# Nanobody mutations against an Enterococcus bacteriocin immunity protein

A lone arginine projected from a helix at the binding site, offering a long flank for packing and a charged tip for hydrogen bonds. It belonged to the target, a bacteriocin immunity protein from Enterococcus. Around it lay glutamates, lysines, a few hydrophobic side chains and a short loop carrying an asparagine.

Target sequence: MSDLKWYAGGAERKKEAMKLIESLMAELPNEAHLEPLRKMLVSYHEELMKEQSAIPYILSRFNIEVSKVLLDHGITLSEKPAEQLKELSRLSNIRYGY

Starting nanobody: EVQLVESGGGLVQAGGSLRLFCAASGFTLSIYLAAWLRQAPGKRREWVAYINNQGDTDYADSVRDRFTISRDNAKNTVSLQMNSLKPEDTAIYFCAALVFAPNPRSRSISFVIHWGQGTQVTVSS

Co-folded model of the target and the binder:
Amino acid sequence: MSDLKWYAGGAERKKEAMKLIESLMAELPNEAHLEPLRKMLVSYHEELMKEQSAIPYILSRFNIEVSKVLLDHGITLSEKPAEQLKELSRLSNIRYGY
Amino acid sequence: EVQLVESGGGLVQAGGSLRLFCAASGFTLSIYLAAWLRQAPGKRREWVAYINNQGDTDYADSVRDRFTISRDNAKNTVSLQMNSLKPEDTAIYFCAALVFAPNPRSRSISFVIHWGQGTQVTVSS
């Protein structure tokens, strides 16, 4: 069961990614230094909804950009938002067929 | 397509009430902070009311206790109940989606991500 979910198509990954972003947005405090992260999260949520690019490609770019935003702005997340971001990162580790 | 569409504006007598609605399409409003702003003739746009994604609210002093902002995440909407209206409330009212809470003293709108086109409210004396 978990292996089948792990290889599920882009629609399942899209739904899970959008849900994780929504949860992360709810957990982030309303602080000015988090504005760059909030902007990035809402931008990727909208991009996933539109699907103008393939879902694995969007998620791969997300992982690169989120790491950069956290580093460039010196953002340290508390435990729960950090775990949500880690779960979101795992979705980009998608293995296409053989 | 991403849109915010306001409705519920109109002409009302001083002391009357109106309820404004703002519907979002093409994006999920509940992950944003939402606000109402207004622009009176010849004036700059000003903050009126704000609601964060946890339900906390704040208001400009000029409308506090008369206006109530609320959101309905299931319908992807935000609304503004306006009571005890005054001629000074005459303005175009805009709905906005934001990524961080506005400073009531700041006139900055750089953190607004999506704007509505506005709805006219006219309060006659």

Nothing was measured at the bench: all structures and effects on binding were a model's predictions. Each step made one mutation in the baseline, the best design up to that point, and was compared with it. Residues are numbered sequentially along each chain, not by an antibody scheme, and CDR1 to CDR3 are the nanobody's binding loops.

## Step 1: His114 to Phe

His114 in CDR3, which hydrogen bonded to the target's Glu46, became Phe. The variant ranked far lower, and the starting design remained the baseline. No reliable bound structure emerged. Phenylalanine keeps a flat ring but lacks histidine's nitrogens, so it probably left the carboxylate facing a nonpolar surface.

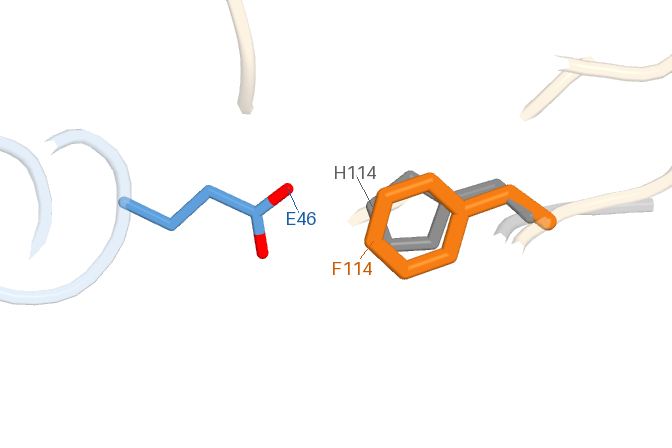
His114 to Phe, overlaid on the baseline pose, with the old side chain in gray, the new one in orange and the target's Glu46 in blue. The close-ups each come from a single predicted structure, whose polar contacts are dashed; only those that persist from model to model count as bonds in the text.

## Step 2: Phe27 to Trp

In CDR1, Phe27 rested against the target's Glu46 and was enlarged to Trp. This mutation was expected to reduce affinity and was set aside. The model could not place the variant with confidence; the larger indole may not have fitted the available space.

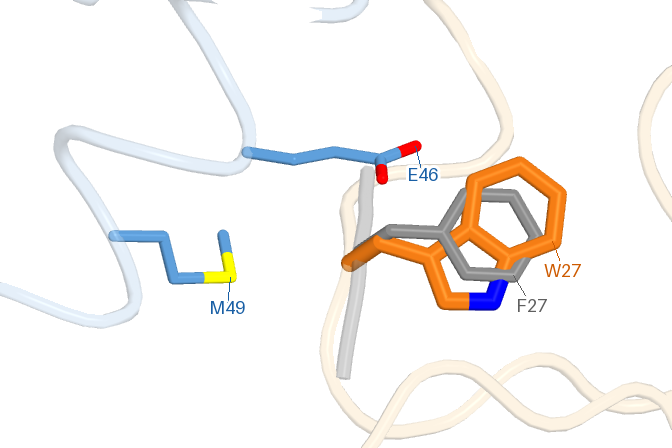
Phe27 to Trp, overlaid on the baseline pose near the target's Glu46 and Met49.

## Step 3: Leu33 to Asp

Leu33 in CDR1, which only grazed the target's Asn30 and Arg38, was changed to Asp. The variant ranked higher and became the baseline.

Asp33 hydrogen bonded to Asn30 and formed a salt bridge with Arg38. Asn30 also gained a hydrogen bond from the nanobody's Tyr50 and lost one to the nanobody's Ala101 backbone. A carboxylate likely suited these two hydrogen bond donors better than a hydrocarbon did.

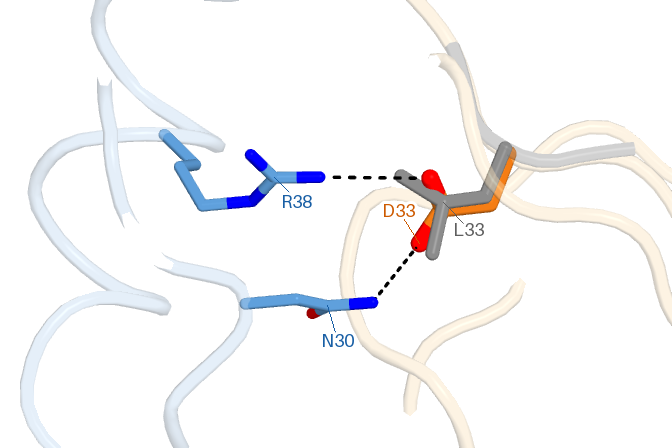
Leu33 to Asp, with the target's Asn30 and Arg38.

## Step 4: Ile113 to Lys

Ile113 in CDR3 lay against the target's Lys39 and was replaced by Lys. The ranking hardly moved, so Ile113 stayed.

The lysine only brushed the target's Ser43 and Glu46. The nanobody also lost Phe27's packing against Glu46, Tyr50's hydrogen bond to Asn30 and a hydrogen bond from its Val99 backbone to the target's Arg38. The contacts did not explain why these losses cost so little.

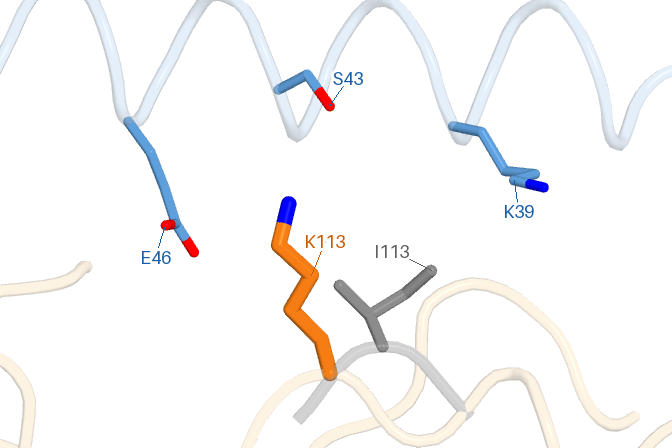
Ile113 to Lys, with the target's Lys39, Ser43 and Glu46.

## Step 5: Gly26 to Ile

Gly26 in CDR1, in faint contact with the target's Met49, became Ile. The change was expected to reduce affinity sharply and was dropped. The variant's placement was uncertain. So light a contact hardly explained the result; the loop may have needed a backbone shape that glycine adopts easily and isoleucine resists.

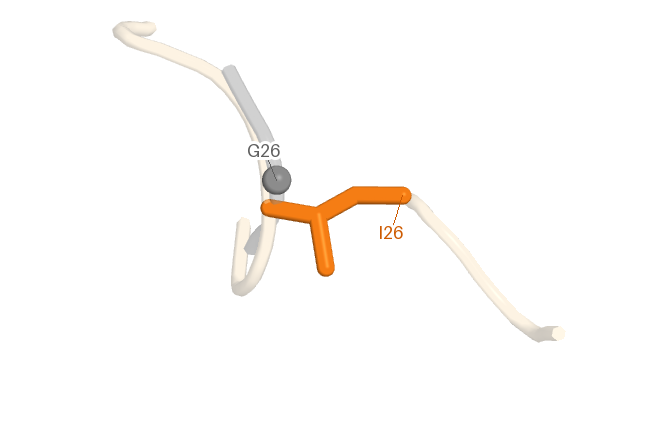
Gly26 to Ile, overlaid on the baseline pose, with no target residue near enough to draw.

## Step 6: Asn53 to Ala

Asn53 in CDR2 hydrogen bonded to the backbone of the target's Met25. Trimmed to Ala, it gave a design that ranked far lower, and Asn53 was retained. The predicted complex was unreliable. A methyl group cannot replace an amide's hydrogen bond, which suggested that this bond helped position CDR2.

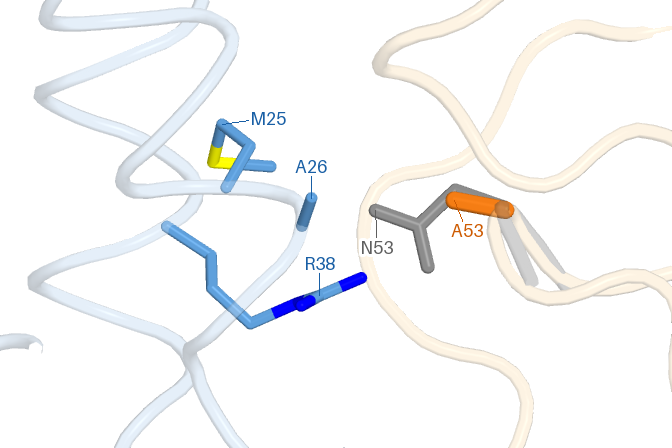
Asn53 to Ala, with the target's Met25, Ala26 and Arg38.

## Step 7: Asp33 to Gly

The nanobody's Asp33, bonded to the target's Asn30 and Arg38, was changed to Gly. A large reduction in affinity was expected, so the baseline kept its aspartate. No convincing binding mode appeared. Removing the side chain took away both polar interactions and may also have loosened CDR1.

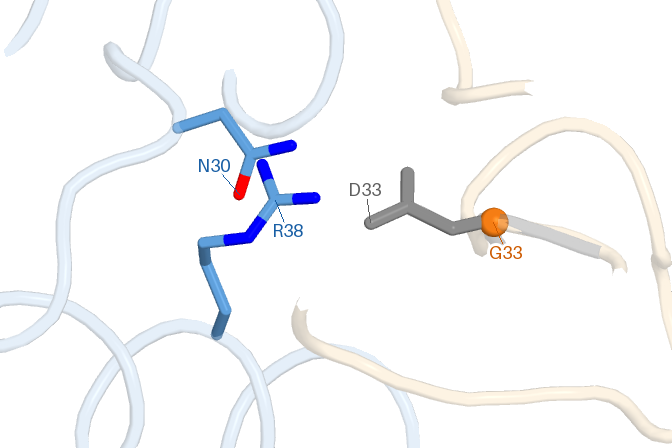
Asp33 to Gly, overlaid on the baseline pose beside the target's Asn30 and Arg38.

## Step 8: Phe111 to Asp

Phe111 in CDR3, which leaned on the target's Glu35, became Asp. This mutation was expected to enhance affinity and joined Asp33 in the baseline.

Asp111 made no lasting contact with the target. Elsewhere, the nanobody's Asn53 and Gln54 gained hydrogen bonds to the target's Arg38 and Asn30, respectively, and its Phe100 settled against Arg38. Asp33 lost both its bonds, and the nanobody's Phe27 no longer packed against the target's Glu46. Removing the ring perhaps let the loops reseat, though this mixed exchange gave no clear explanation.

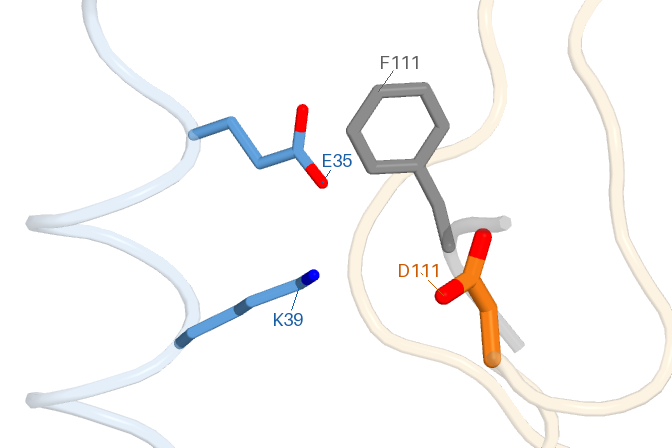
Phe111 to Asp, with the target's Glu35 and Lys39.

## Step 9: Ile31 to Asn

Ile31 in CDR1 nestled among the target's Glu22, Met25, Val42 and His45. With Asn in its place, the design ranked far lower and was discarded. The model found no dependable pose. Isoleucine probably filled a largely nonpolar hollow, where an amide would shed water without finding good partners in return.

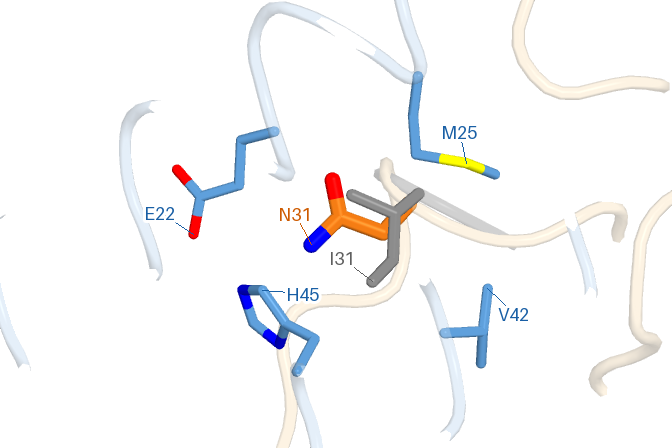
Ile31 to Asn, overlaid on the baseline pose among the target's Glu22, Met25, Val42 and His45.

## Step 10: Val99 to Lys

Val99 in CDR3, packed against the target's Arg38, Lys39 and Val42, was changed to Lys. Expected affinity was greatly reduced, and the baseline stood. The bound arrangement was left in doubt. Lysine likely brought too much length, along with a positive charge beside two basic residues.

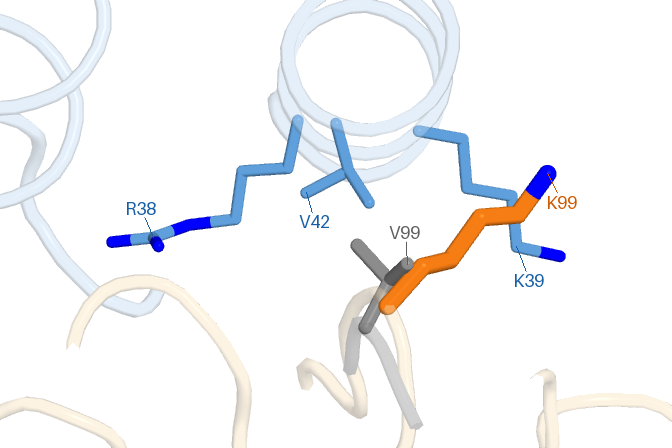
Val99 to Lys, overlaid on the baseline pose with the target's Arg38, Lys39 and Val42.

## Step 11: Ile113 to Lys

Ile113 to Lys was tried again, now in the baseline carrying Asp111, where the isoleucine just reached the target's Glu46. The two designs ranked about level, and the mutation was not kept.

Lys113 formed a salt bridge with Glu46, and the nanobody's Thr28 gained packing against the target's His45. The attraction may only have repaid the cost of drawing two charges away from water.

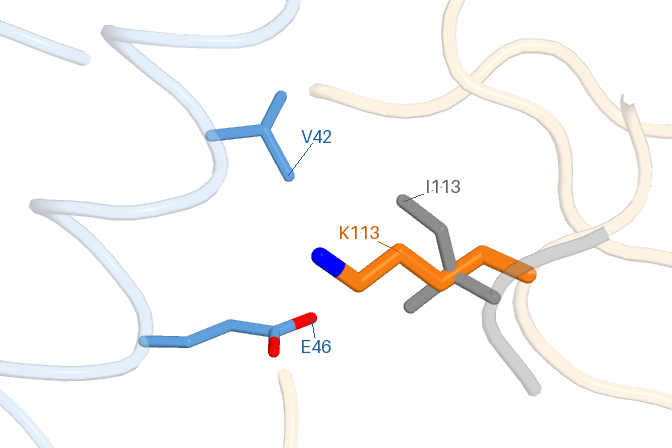
Ile113 to Lys, with the target's Val42 and Glu46.

## Step 12: Tyr32 to Glu

Glu replaced Tyr32 in CDR1, which had covered the target's Val42 and hydrogen bonded to its Glu46. The variant ranked far below the baseline and went no further. It could not be confidently positioned. Glutamate probably failed at both of tyrosine's jobs, offering little nonpolar surface to Val42 and a like charge to Glu46.

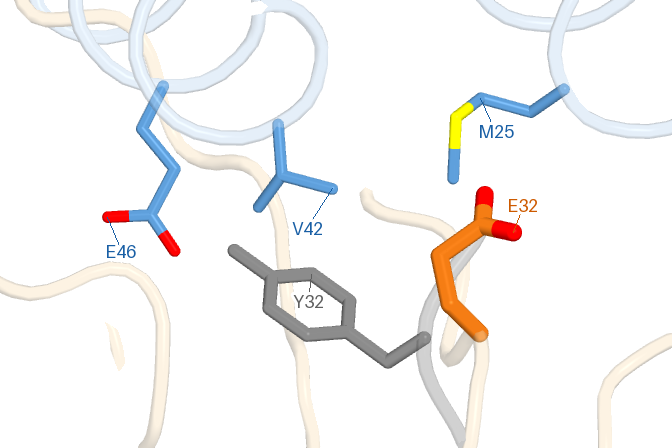
Tyr32 to Glu, overlaid on the baseline pose with the target's Met25, Val42 and Glu46.

## Step 13: Gln54 to Asp

Gln54 in CDR2 hydrogen bonded to the target's Asn30 and to its backbone at Ala26 and Leu28. Changing it to Asp was expected to reduce affinity severely, so Gln54 remained. The modelled complex was uncertain. Aspartate is shorter and its charged side chain donates no hydrogen bonds, making it a likely mismatch for backbone carbonyls.

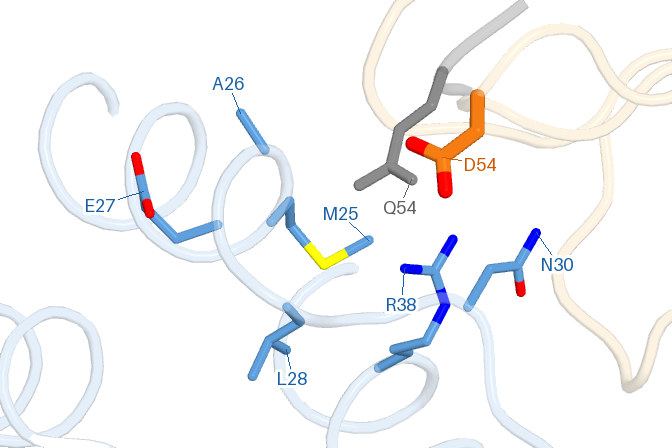
Gln54 to Asp, with target residues including Ala26, Leu28 and Asn30.

## Step 14: Phe100 to Glu

Phe100 in CDR3 spread across the target's Asn30, Glu31, Ala32, Glu35 and Arg38. Its Glu variant ranked far lower, leaving the baseline unchanged. No trustworthy pose was obtained, but repulsion from the two target glutamates was a plausible cause.

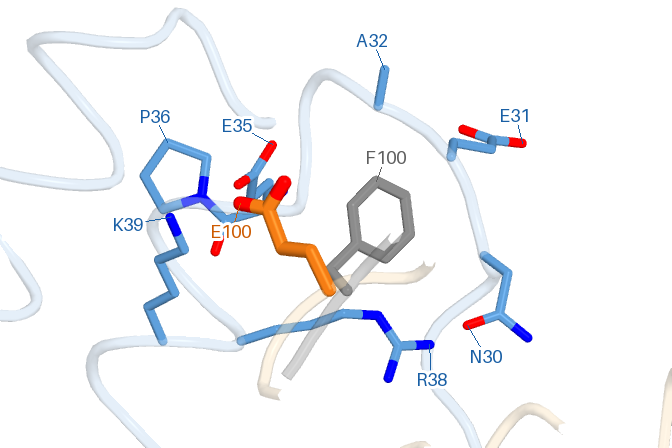
Phe100 to Glu, overlaid on the baseline pose with target residues including Asn30, Glu31, Ala32, Glu35 and Arg38.

## Step 15: Phe100 to Gly

The same Phe100, with its broad contact between the target's Asn30 and Arg38, was next changed to Gly. This design ranked higher, and Gly100 was carried forward with Asp33 and Asp111.

Glycine only skimmed the target's Glu35 and Arg38. However, the nanobody's Asp33 regained its salt bridge with Arg38, and its Asn53 gained a hydrogen bond to Asn30. Extra room or backbone freedom may have let these polar groups meet, without the added charge that glutamate had brought.

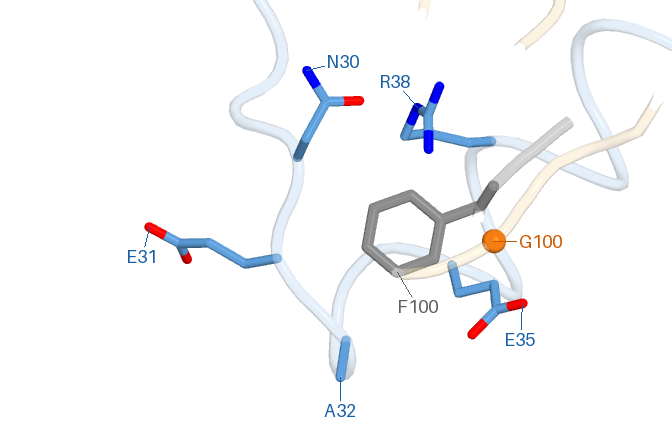
Phe100 to Gly, with the target's Asn30, Glu31, Ala32, Glu35 and Arg38.

## Step 16: Thr28 to Lys

Thr28 in CDR1, which sat against the target's His45, became Lys. Expected affinity was essentially unchanged, and threonine was kept. Lys28 lay along the target's Glu22 and formed a salt bridge with it, apparently trading one contact for another of similar worth.

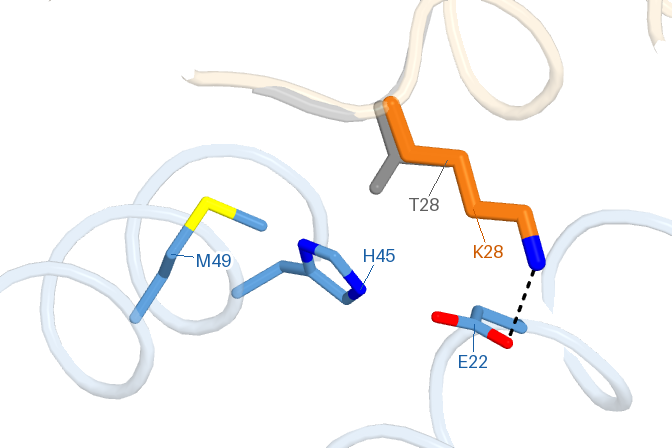
Thr28 to Lys, with the target's Glu22, His45 and Met49.

## Step 17: Val99 to Thr

The nanobody's Val99, still against the target's Arg38, Lys39 and Val42, was replaced by Thr. The result ranked far lower and was not adopted.

Thr99 kept only the contact with Val42. Threonine has nearly valine's shape, with a hydroxyl in place of one methyl. Together with the lysine variant, this suggested a need for compact, nonpolar surface against the hydrocarbon stems of Arg38 and Lys39.

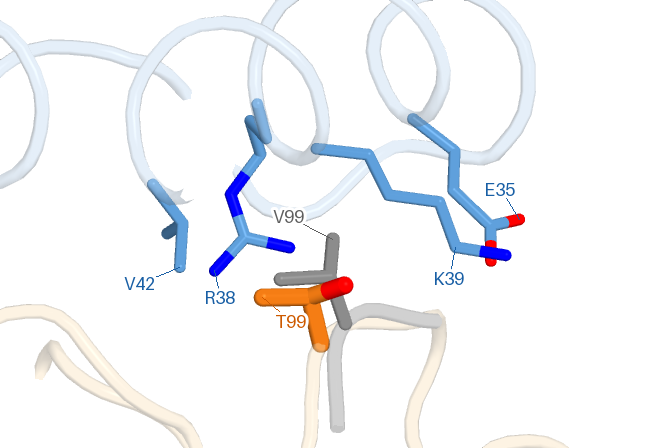
Val99 to Thr, with the target's Glu35, Arg38, Lys39 and Val42.

## Step 18: Leu98 to Gly

Leu98 in CDR3 had no consistent contact with the target and was changed to Gly. The variant ranked on a par with the baseline, which stayed in place.

Gly98 likewise stayed clear of the target. The nanobody's Val99 gained packing against the target's Glu35, while its Asp111 came close to that same negative charge. These effects may have offset each other.

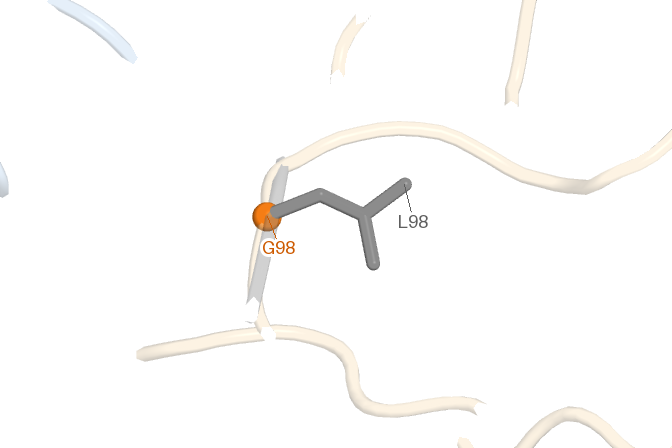
Leu98 to Gly, with no target residue near enough to draw.

## Step 19: Gly100 to Asn

Gly100 in CDR3, lightly touching the target's Glu35 and Arg38, became Asn. The mutation was expected to reduce affinity greatly, and glycine stayed.

The model gave no confident placement. Because asparagine is neutral, repulsion alone could not explain the pattern here. Possibly any side chain crowded the nearby polar bonds, with phenylalanine partly repaying that cost through packing while Glu and Asn could not.

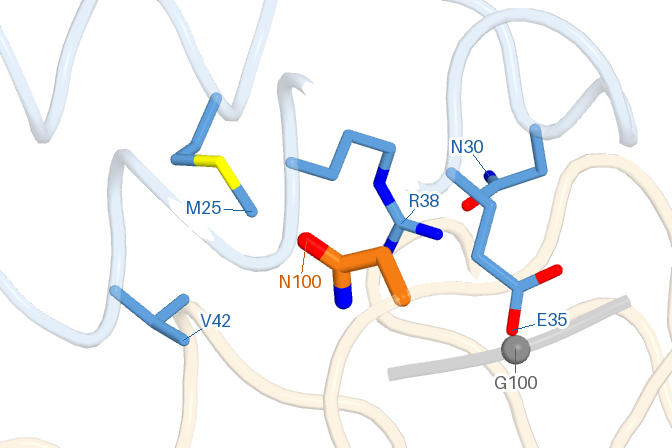
Gly100 to Asn, overlaid on the baseline pose with the target's Met25, Asn30, Glu35, Arg38 and Val42.

## The best design and what the target favored

The best design was the baseline from step 15, combining Leu33 to Asp, Phe111 to Asp and Phe100 to Gly. It ranked far higher than the start, and its interface was predicted with confidence.

Final nanobody: EVQLVESGGGLVQAGGSLRLFCAASGFTLSIYDAAWLRQAPGKRREWVAYINNQGDTDYADSVRDRFTISRDNAKNTVSLQMNSLKPEDTAIYFCAALVGAPNPRSRSISDVIHWGQGTQVTVSS

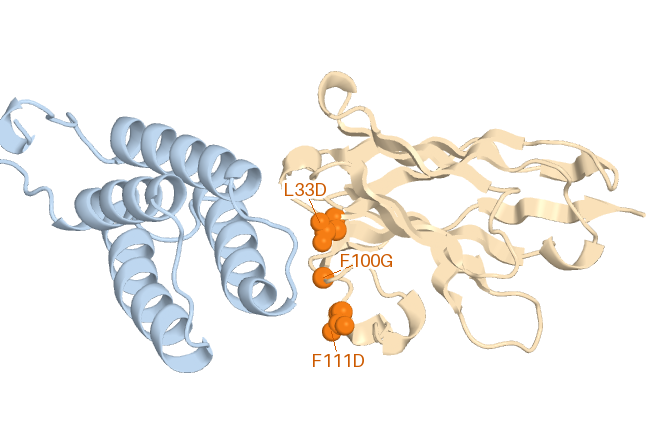
The final complex, with the target in pale blue, the nanobody in pale orange and side chains that differ from the start as orange spheres.

The predictions favored a hydrophobic core around the target's Val42, built from the nanobody's aliphatic Ile31, aromatic Tyr32 and compact Val99. Beside it, the target's Glu46 was well served by hydrogen bonds from the nanobody's Tyr32 and His114.

Toward the target's loop, they favored polar partners. The binder's amides at 53 and 54 engaged the target backbone, Asn53 also reached the target's Asn30 and Arg38, and the binder's Asp33 paired with that arginine. In CDR3, Gly100 and Asp111 were preferred to phenylalanines that touched more of the target, while new lysine salt bridges from binder positions 28 and 113 brought no clear predicted gain.

In the binder, the predictions argued against polar replacements for Ile31, Val99 or Gly100, acids at 32 or 54, added bulk at 26 or 27, and removal of the hydrogen bonding groups at 33, 53 or 114.